How can a binder grip a site where exposed nonpolar side chains lie among acids and amides? Covering the nonpolar ones is favorable, but polar groups that lose their water need new hydrogen-bond partners. This site, made of helix and strand, belongs to a bacterial protein containing DUF503, and the binder is a nanobody. All structures and binding changes here come from computer prediction, not from experiments.

Target: MGMVIGFGTISLRLPENNTLKGKRKIIKSILGKMKNTFNVSAAEVDYNDVHRKAEIGFSMVGNETGHINSKMDKLINMVDDSGIAELIDTQIEIMHC

Starting nanobody: QVQLVESGGGLVQAGGSLRLSCAASGLTVSTYTMGWFRQAPGKEREFVAAINRFGGTEYADSVKGRFTISRDNSKNTQYLQMNSLKPEDTAVYYCAASKYNYIAEPEFVDYWGQGTQVTVSS

In silico complex, binder last:
């Protein structure tokens, strides 16, 4: 009962990207910012071989629902505001353990 | 001044359908997470459905496959299509709005409507 898990996916489009090498650079940058700023576990989880799409999964743990929700919001807003990819969908959940 | 006004409630037979509407003023539905909660007599207000500003949706397990949330940004209105209604769906349904992307717990809702009664008879 004291553990809270926030997790979800972020769906991205990269309309100006023409190569898988270019995509990997963009996604590595986004993942790095997520991990460094928010101390989350994060990885690309779908569309790995598709140069104009990515799906990123993330998770975080804490002990306060409000803190986890606020942190997910800030994380999602950072990705949306970055301007290096187009955020087209997000699905998020909070699990009480 | 934010105002959320629900409509479309009423009495319906089990197995029937209703569509709830929530017209918003004082906020823009496309920039908020919009949702629905419900409250039966003697129970706590419970989450039903939500749609975030990116179009992602979430549903309570009890309504998945039967209810569909949507919005029409040009009318600044959200909708809840309720199909295959059961007596257990009887409740006052409340429109909800929030800046949070996750609102499945009522403490994260910023604005509430006044509610509309849905009654499902057997």
């Amino acid at each position: 009962m004291g553990m809270v898990i926030g997790f979800g996916t972020i769906s991205l489009r990269l309309p100006e990207n023409n190569t898988l090498k270019g995509k990997r650079k963009i996604i590595k940058s986004i993942l790095g910012k997520m991990k460094n700023t928010f101390n989350v576990s994060a990885a690309e989880v779908d569309y790995n071989d598709v140069h104009r799409k990515a799906e990123i999964g993330f998770s975080m743990v804490g002990n306060e629902t409000g803190h986890i929700n606020s942190k997910m919001d800030k994380l999602i807003n950072m990705v949306d505001d970055s301007g290096i990819a187009e955020l087209i969908d997000t699905q998020i959940e909070i699990m009480h353990c | 001044q934010v105002q959320l006004v629900e409509s479309g409630g009423g009495l319906v037979q089990a197995g029937g359908s209703l569509r709830l509407s929530c017209a918003a003023s004082g906020l823009t539905v496309s920039t908020y997470t919009m949702g629905w909660f419900r409250q039966a007599p003697g129970k706590e207000r419970e989450f039903v459905a939500a749609i975030n500003r990116f179009g992602g949706t979430e549903y309570a397990d009890s309504v998945k496959g039967r209810f569909t949330i949507s919005r029409d940004n040009s009318k600044n209105t959200q909708y809840l299509q309720m199909n295959s209604l059961k007596p257990e769906d009887t409740a006052v349904y409340y429109c909800a709005a929030s800046k949070y992307n996750y609102i499945a717990e009522p403490e994260f809702v910023d604005y509430w409507g006044q509610g509309t009664q849905v009654t499902v008879s057997s």

Numbering is sequential along each chain, not by an antibody scheme. Each step makes swaps in the nanobody and is compared with the reference, the best design so far. Swaps are carried forward only where stated.

## Step 1

What follows from E58R+E105Y? Predicted binding is about unchanged. In CDR2, E58 only grazes target I92, whereas R58 hydrogen-bonds to its backbone and forms a salt bridge with target E93. In CDR3, Y105 keeps the glutamate's hold on target H96 and adds packing against T65. The extra contacts bring no evident gain.

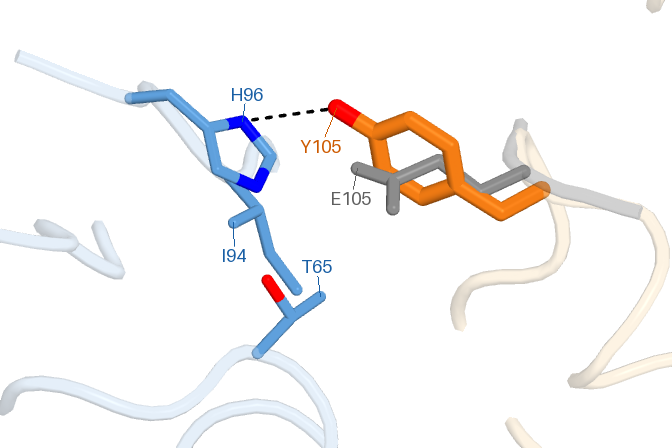
E105Y beside target T65, I94 and H96, with the old side chain gray, the new one orange and target residues blue. Each close-up shows one of several predicted models, with close polar atoms joined by dashes; the text goes by what most predictions agree on, which may be fewer bonds.

## Step 2

How does F54S+Y102M fare? It is predicted to weaken binding greatly, leaving no reliable pose. In the reference, F54 covers target I76, D80, L87, D89 and T90, while Y102 lies against N69, I92, E93 and I94. Losing either broad aromatic surface could explain the result.

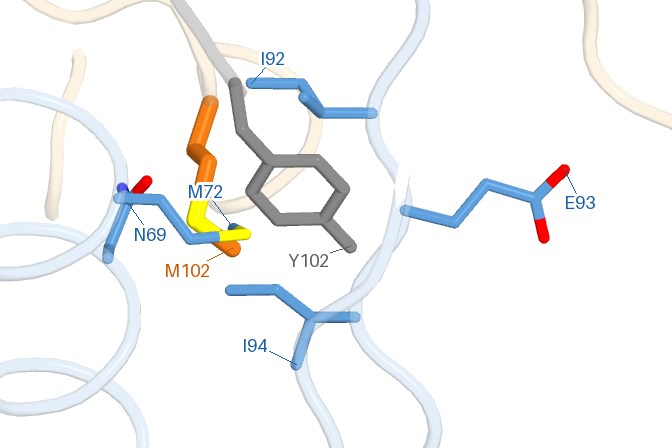
Y102M, overlaid on the reference pose, near target N69, I92 and I94.

## Step 3

What does Y100Q+Y102F do? The pair is predicted to weaken binding. Y100 rests against target N69 and D73; Q100 still touches D73 and hydrogen-bonds to N69. F102 keeps the tyrosine's contacts, including its backbone hydrogen bond to N69. The contacts offer no clear explanation.

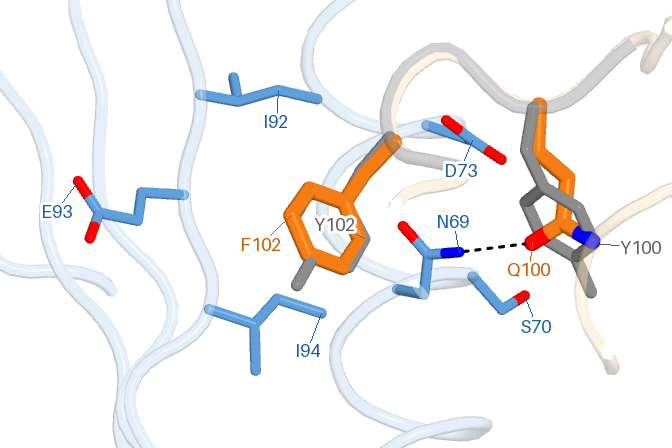
Y100Q+Y102F with target N69, D73, I92 and I94.

## Step 4

What happens with Y102F+E105G? Predicted binding weakens sharply, and the nanobody cannot be placed with confidence. Glycine removes the side chain that hydrogen-bonds to and packs against target H96. Since F102 retained its contacts in step 3, suspicion falls on G105, though it is not tested alone.

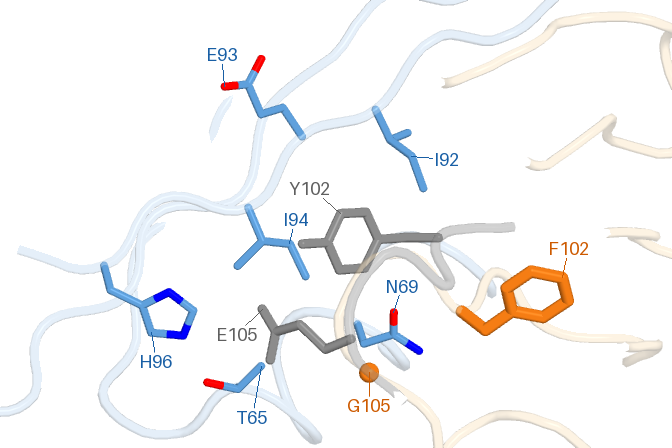
Y102F+E105G near target N69, I92, I94 and H96.

## Step 5

Where does R53Y+Y100R lead? Binding is predicted to be much weaker, with no dependable pose. R53 hydrogen-bonds to target N77 and forms a salt bridge with D80, which neutral tyrosine cannot reproduce. R100 offers a positive charge near target D73 but gives up the ring that packs there. Either swap may be responsible.

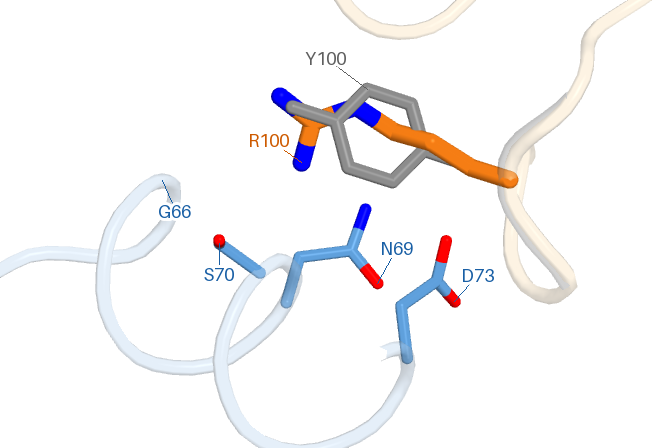
Y100R, superimposed on the reference pose, beside target N69 and D73.

## Step 6

What is the effect of Y102D? This swap is predicted to weaken binding severely, and the pose becomes uncertain. A short acid replaces the ring covering target I92 and I94, close to the acidic E93. Lost nonpolar packing and charge repulsion are both plausible causes.

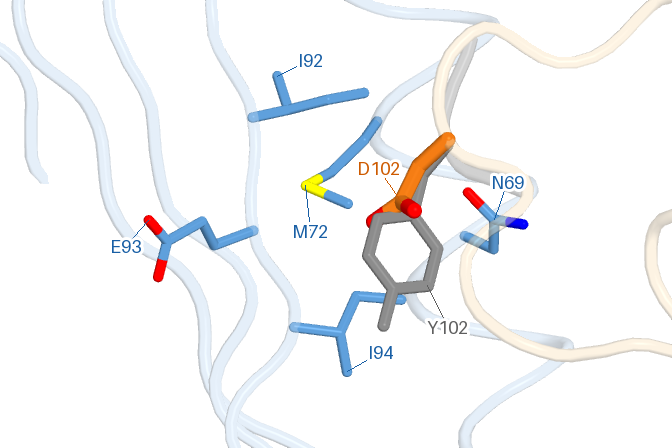
Y102D, placed on the reference pose, near target I92, E93 and I94.

## Step 7

How does binding respond to N52L+F108L? The prediction is a large weakening, without a trustworthy pose. Leucine cannot make the side-chain hydrogen bond from N52 to the backbone of target T90. It also lacks the flat face that F108 lays against target T65, G66 and N69.

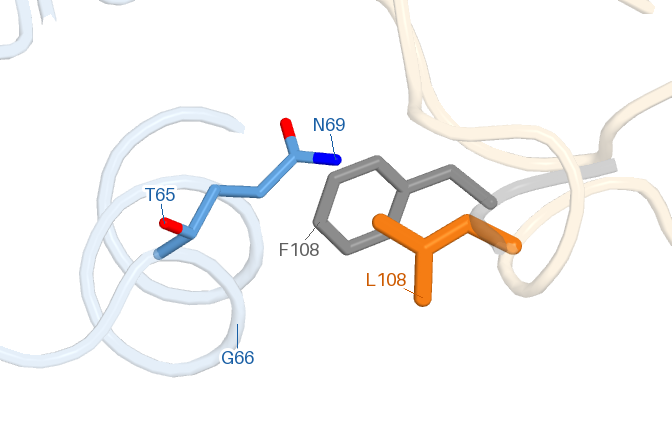
F108L, overlaid on the reference pose, beside target T65, G66 and N69.

## Step 8

What comes of N101H? It is predicted to strengthen binding and becomes the reference. Like the asparagine, H101 hydrogen-bonds to target D73 through both backbone and side chain and packs against I76, although contact with I92 is lost. A ring may fit better against this helix, but the contacts do not establish why.

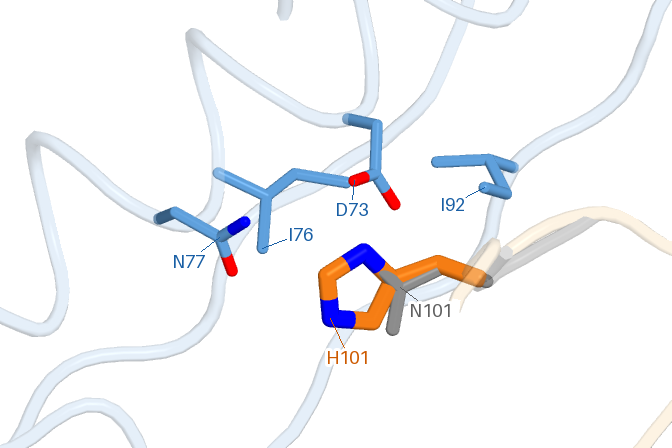
N101H among target D73, I76, N77 and I92.

## Step 9

What does Y100K+F108M bring? Predicted binding falls steeply, and no convincing pose emerges. Flexible chains replace two rings that lie along target T65, G66, N69 and D73. As with arginine in step 5, a positive charge near D73 does not rescue the pair.

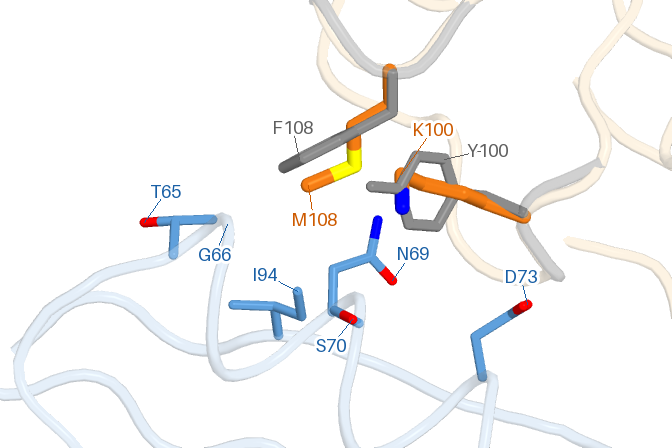
Y100K+F108M, superimposed on the reference pose, along target T65, G66, N69 and D73.

## Step 10

How does H101I+F108Y compare? It is predicted to weaken binding substantially. I101 keeps the backbone bond to target D73 and gains packing against I92, but loses the side-chain bond to D73. Y108 hydrogen-bonds to the backbone of target G66 and leaves N69. The nanobody's R53 and E105 also lose their bonds to D80 and H96, suggesting a wider shift in fit.

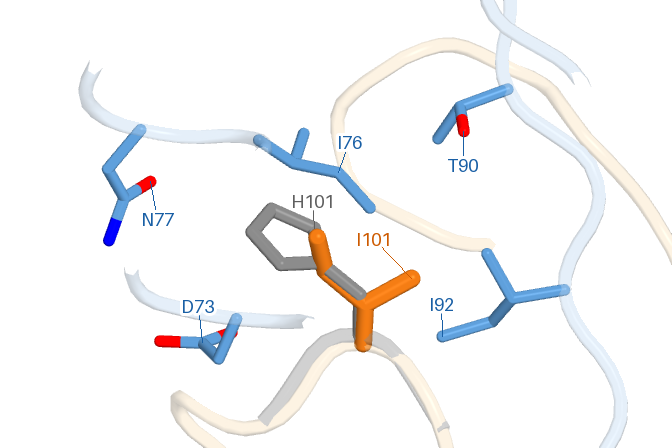
H101I with target D73, I76 and I92.

## Step 11

What changes with Y102W? Binding is predicted to weaken. Tryptophan keeps the tyrosine's contacts with target N69, I92, E93 and I94 and also reaches T65. The larger ring touches more of the target, so the contacts leave the loss unexplained.

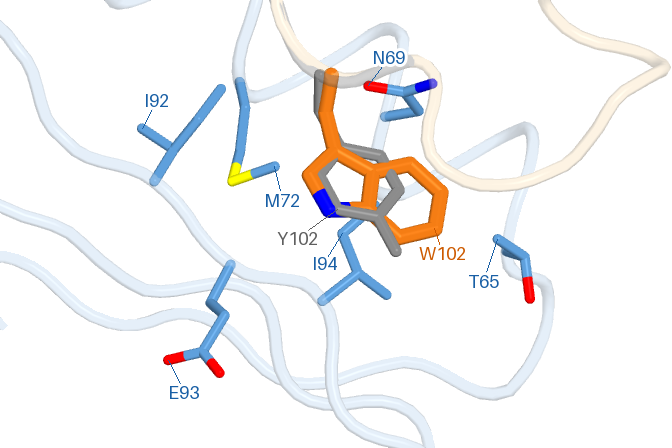
Y102W against target T65, N69, I92, E93 and I94.

## Step 12

What results from G56A+Y100S? Weaker binding is predicted. G56 hydrogen-bonds through its backbone to target D89, while A56 only brushes D89, T90 and Q91. S100 trades ring packing for hydrogen bonds to target N69 and D73. Nearby, H101 moves its side-chain bond from D73 to N77, and Y102 loses its backbone bond to N69. The new bonds apparently do not repay the losses.

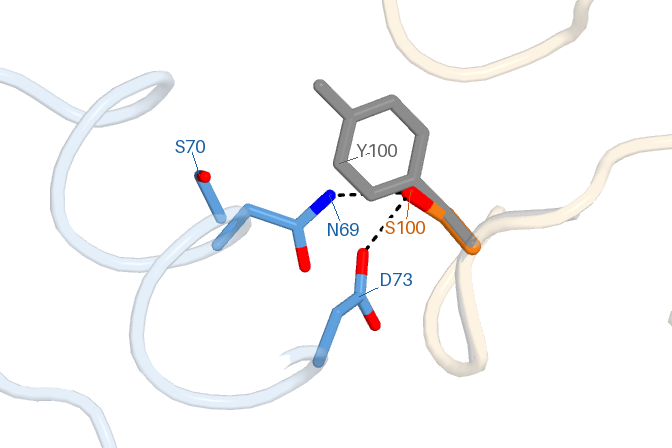
Y100S beside target N69, S70 and D73.

## Step 13

How does F108D turn out? It is predicted to weaken binding heavily, with no credible pose. Target G66 has no side chain, leaving helix surface for F108 to cover along with T65 and N69. Aspartate probably covers too little and is costly to strip of water.

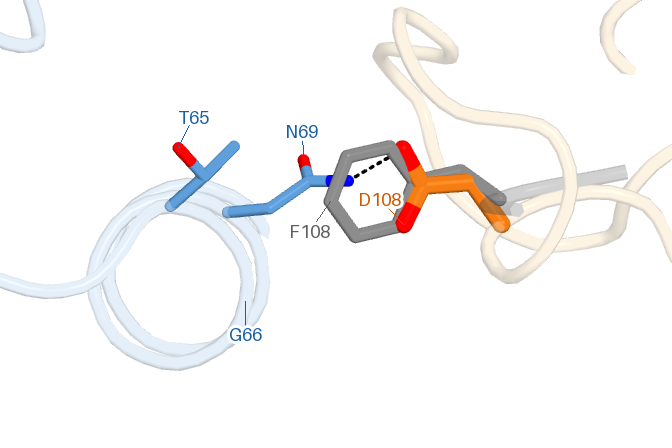
F108D near target T65, G66 and N69.

## Step 14

What follows from R53H+E105H? Predicted binding is far weaker. H53 makes no lasting target contact, giving up arginine's bonds to N77 and D80. H105 merely skims target T65 and H96, losing the hydrogen bond to H96. H101 again shifts from D73 toward N77. Histidine seems a poor substitute at both edges of the site, though the two effects cannot be separated.

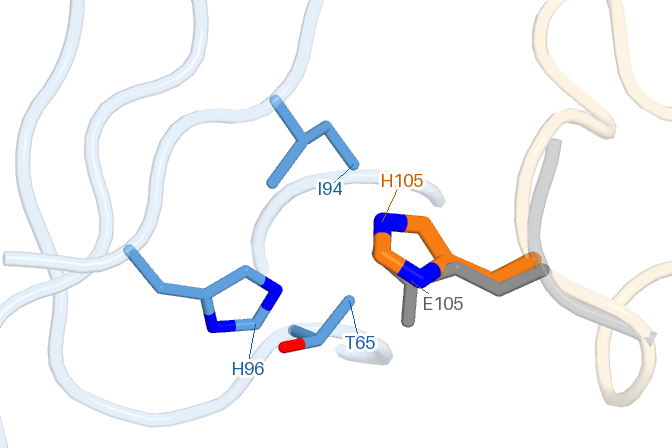
E105H near target T65, I94 and H96.

## Step 15

What does Y100H+Y102W do? The combination is predicted to strengthen binding and becomes the reference. H100 hydrogen-bonds to target D73, where tyrosine only packed, and H101 now packs against D73 and bonds to N77. W102 makes the same contacts as in step 11, where it weakened predicted binding. Y100H therefore makes the difference alongside W102, perhaps by combining a compact ring with a hydrogen-bond donor.

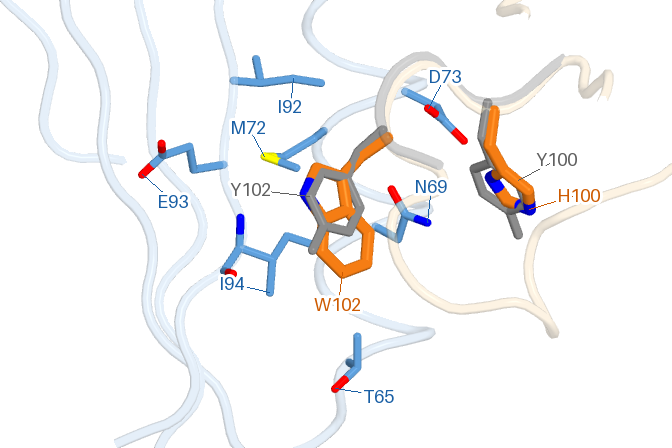
Y100H+Y102W with target T65, N69, D73, I92, E93 and I94.

## Step 16

How does E58N+H101F fare? Binding is predicted to strengthen, and this design becomes the reference. E58 scarcely touches target I92 and E93, whereas neutral N58 hydrogen-bonds to the I92 backbone and to E93. F101 gives up the bond to target N77, keeps the backbone bond to D73, and packs against D73, I76 and I92. W102 also gains a bond to E93. Less charge repulsion and fuller nonpolar packing may both contribute.

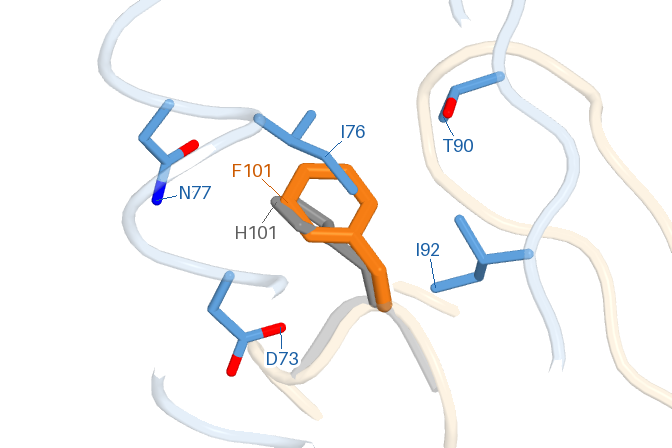
H101F among target D73, I76, N77 and I92.

## Step 17

What happens with G56L+H100N? The pair is predicted to weaken binding markedly, and the pose is left in doubt. Leucine adds bulk where the G56 backbone meets target D89, a bond that even alanine lost in step 12. N100 removes the ring lying against target N69 and D73. Crowding at 56 is plausible but is not tested alone.

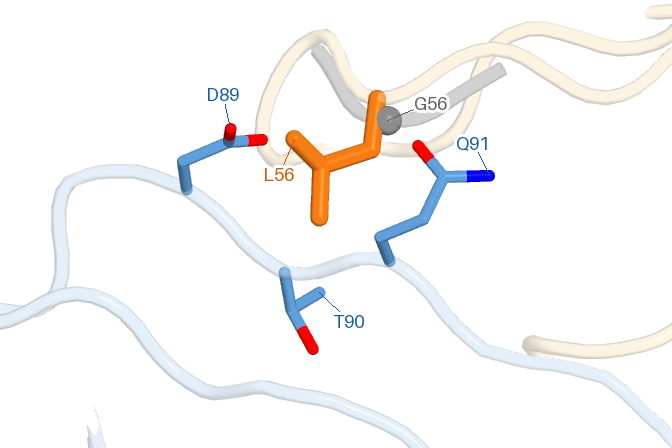
G56L, overlaid on the reference pose, beside target D89, T90 and Q91.

## What this target favors

The best design comes from step 16 and carries E58N+Y100H+H101F+Y102W. It is predicted to bind much more strongly than the start, with a confidently modelled interface.

Final nanobody: QVQLVESGGGLVQAGGSLRLSCAASGLTVSTYTMGWFRQAPGKEREFVAAINRFGGTNYADSVKGRFTISRDNSKNTQYLQMNSLKPEDTAVYYCAASKHFWIAEPEFVDYWGQGTQVTVSS

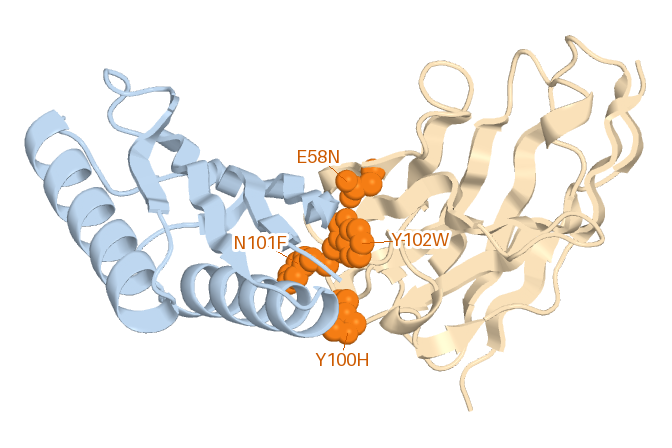
The final complex, with the target pale blue, the nanobody pale orange and side chains that differ from the start as orange spheres.

In CDR3, the predictions favor rings. F108 covers target T65 and G66, H100 bonds to D73, F101 packs against I76 and I92, and W102 spans N69 and I92 to I94. That tryptophan is favored only in combination with H100. Position 105 appears to need a hydrogen-bond partner for target H96, supplied here by glutamate.

In CDR2, they favor an aromatic F54 over target L87, a positive R53 for D80, and hydrogen bonds along the strand: N52 to T90, G56 to D89, T57 to Q91, and N58 to I92 and E93. Most of these preferences rest on paired swaps or modelled contacts, so they are tentative.

The clearest thing to avoid is aspartate at 102 or 108. Designs that replace F108, remove R53, enlarge G56 or lose the ring at 100 also have weaker predicted binding, and extra contacts alone do not ensure a gain.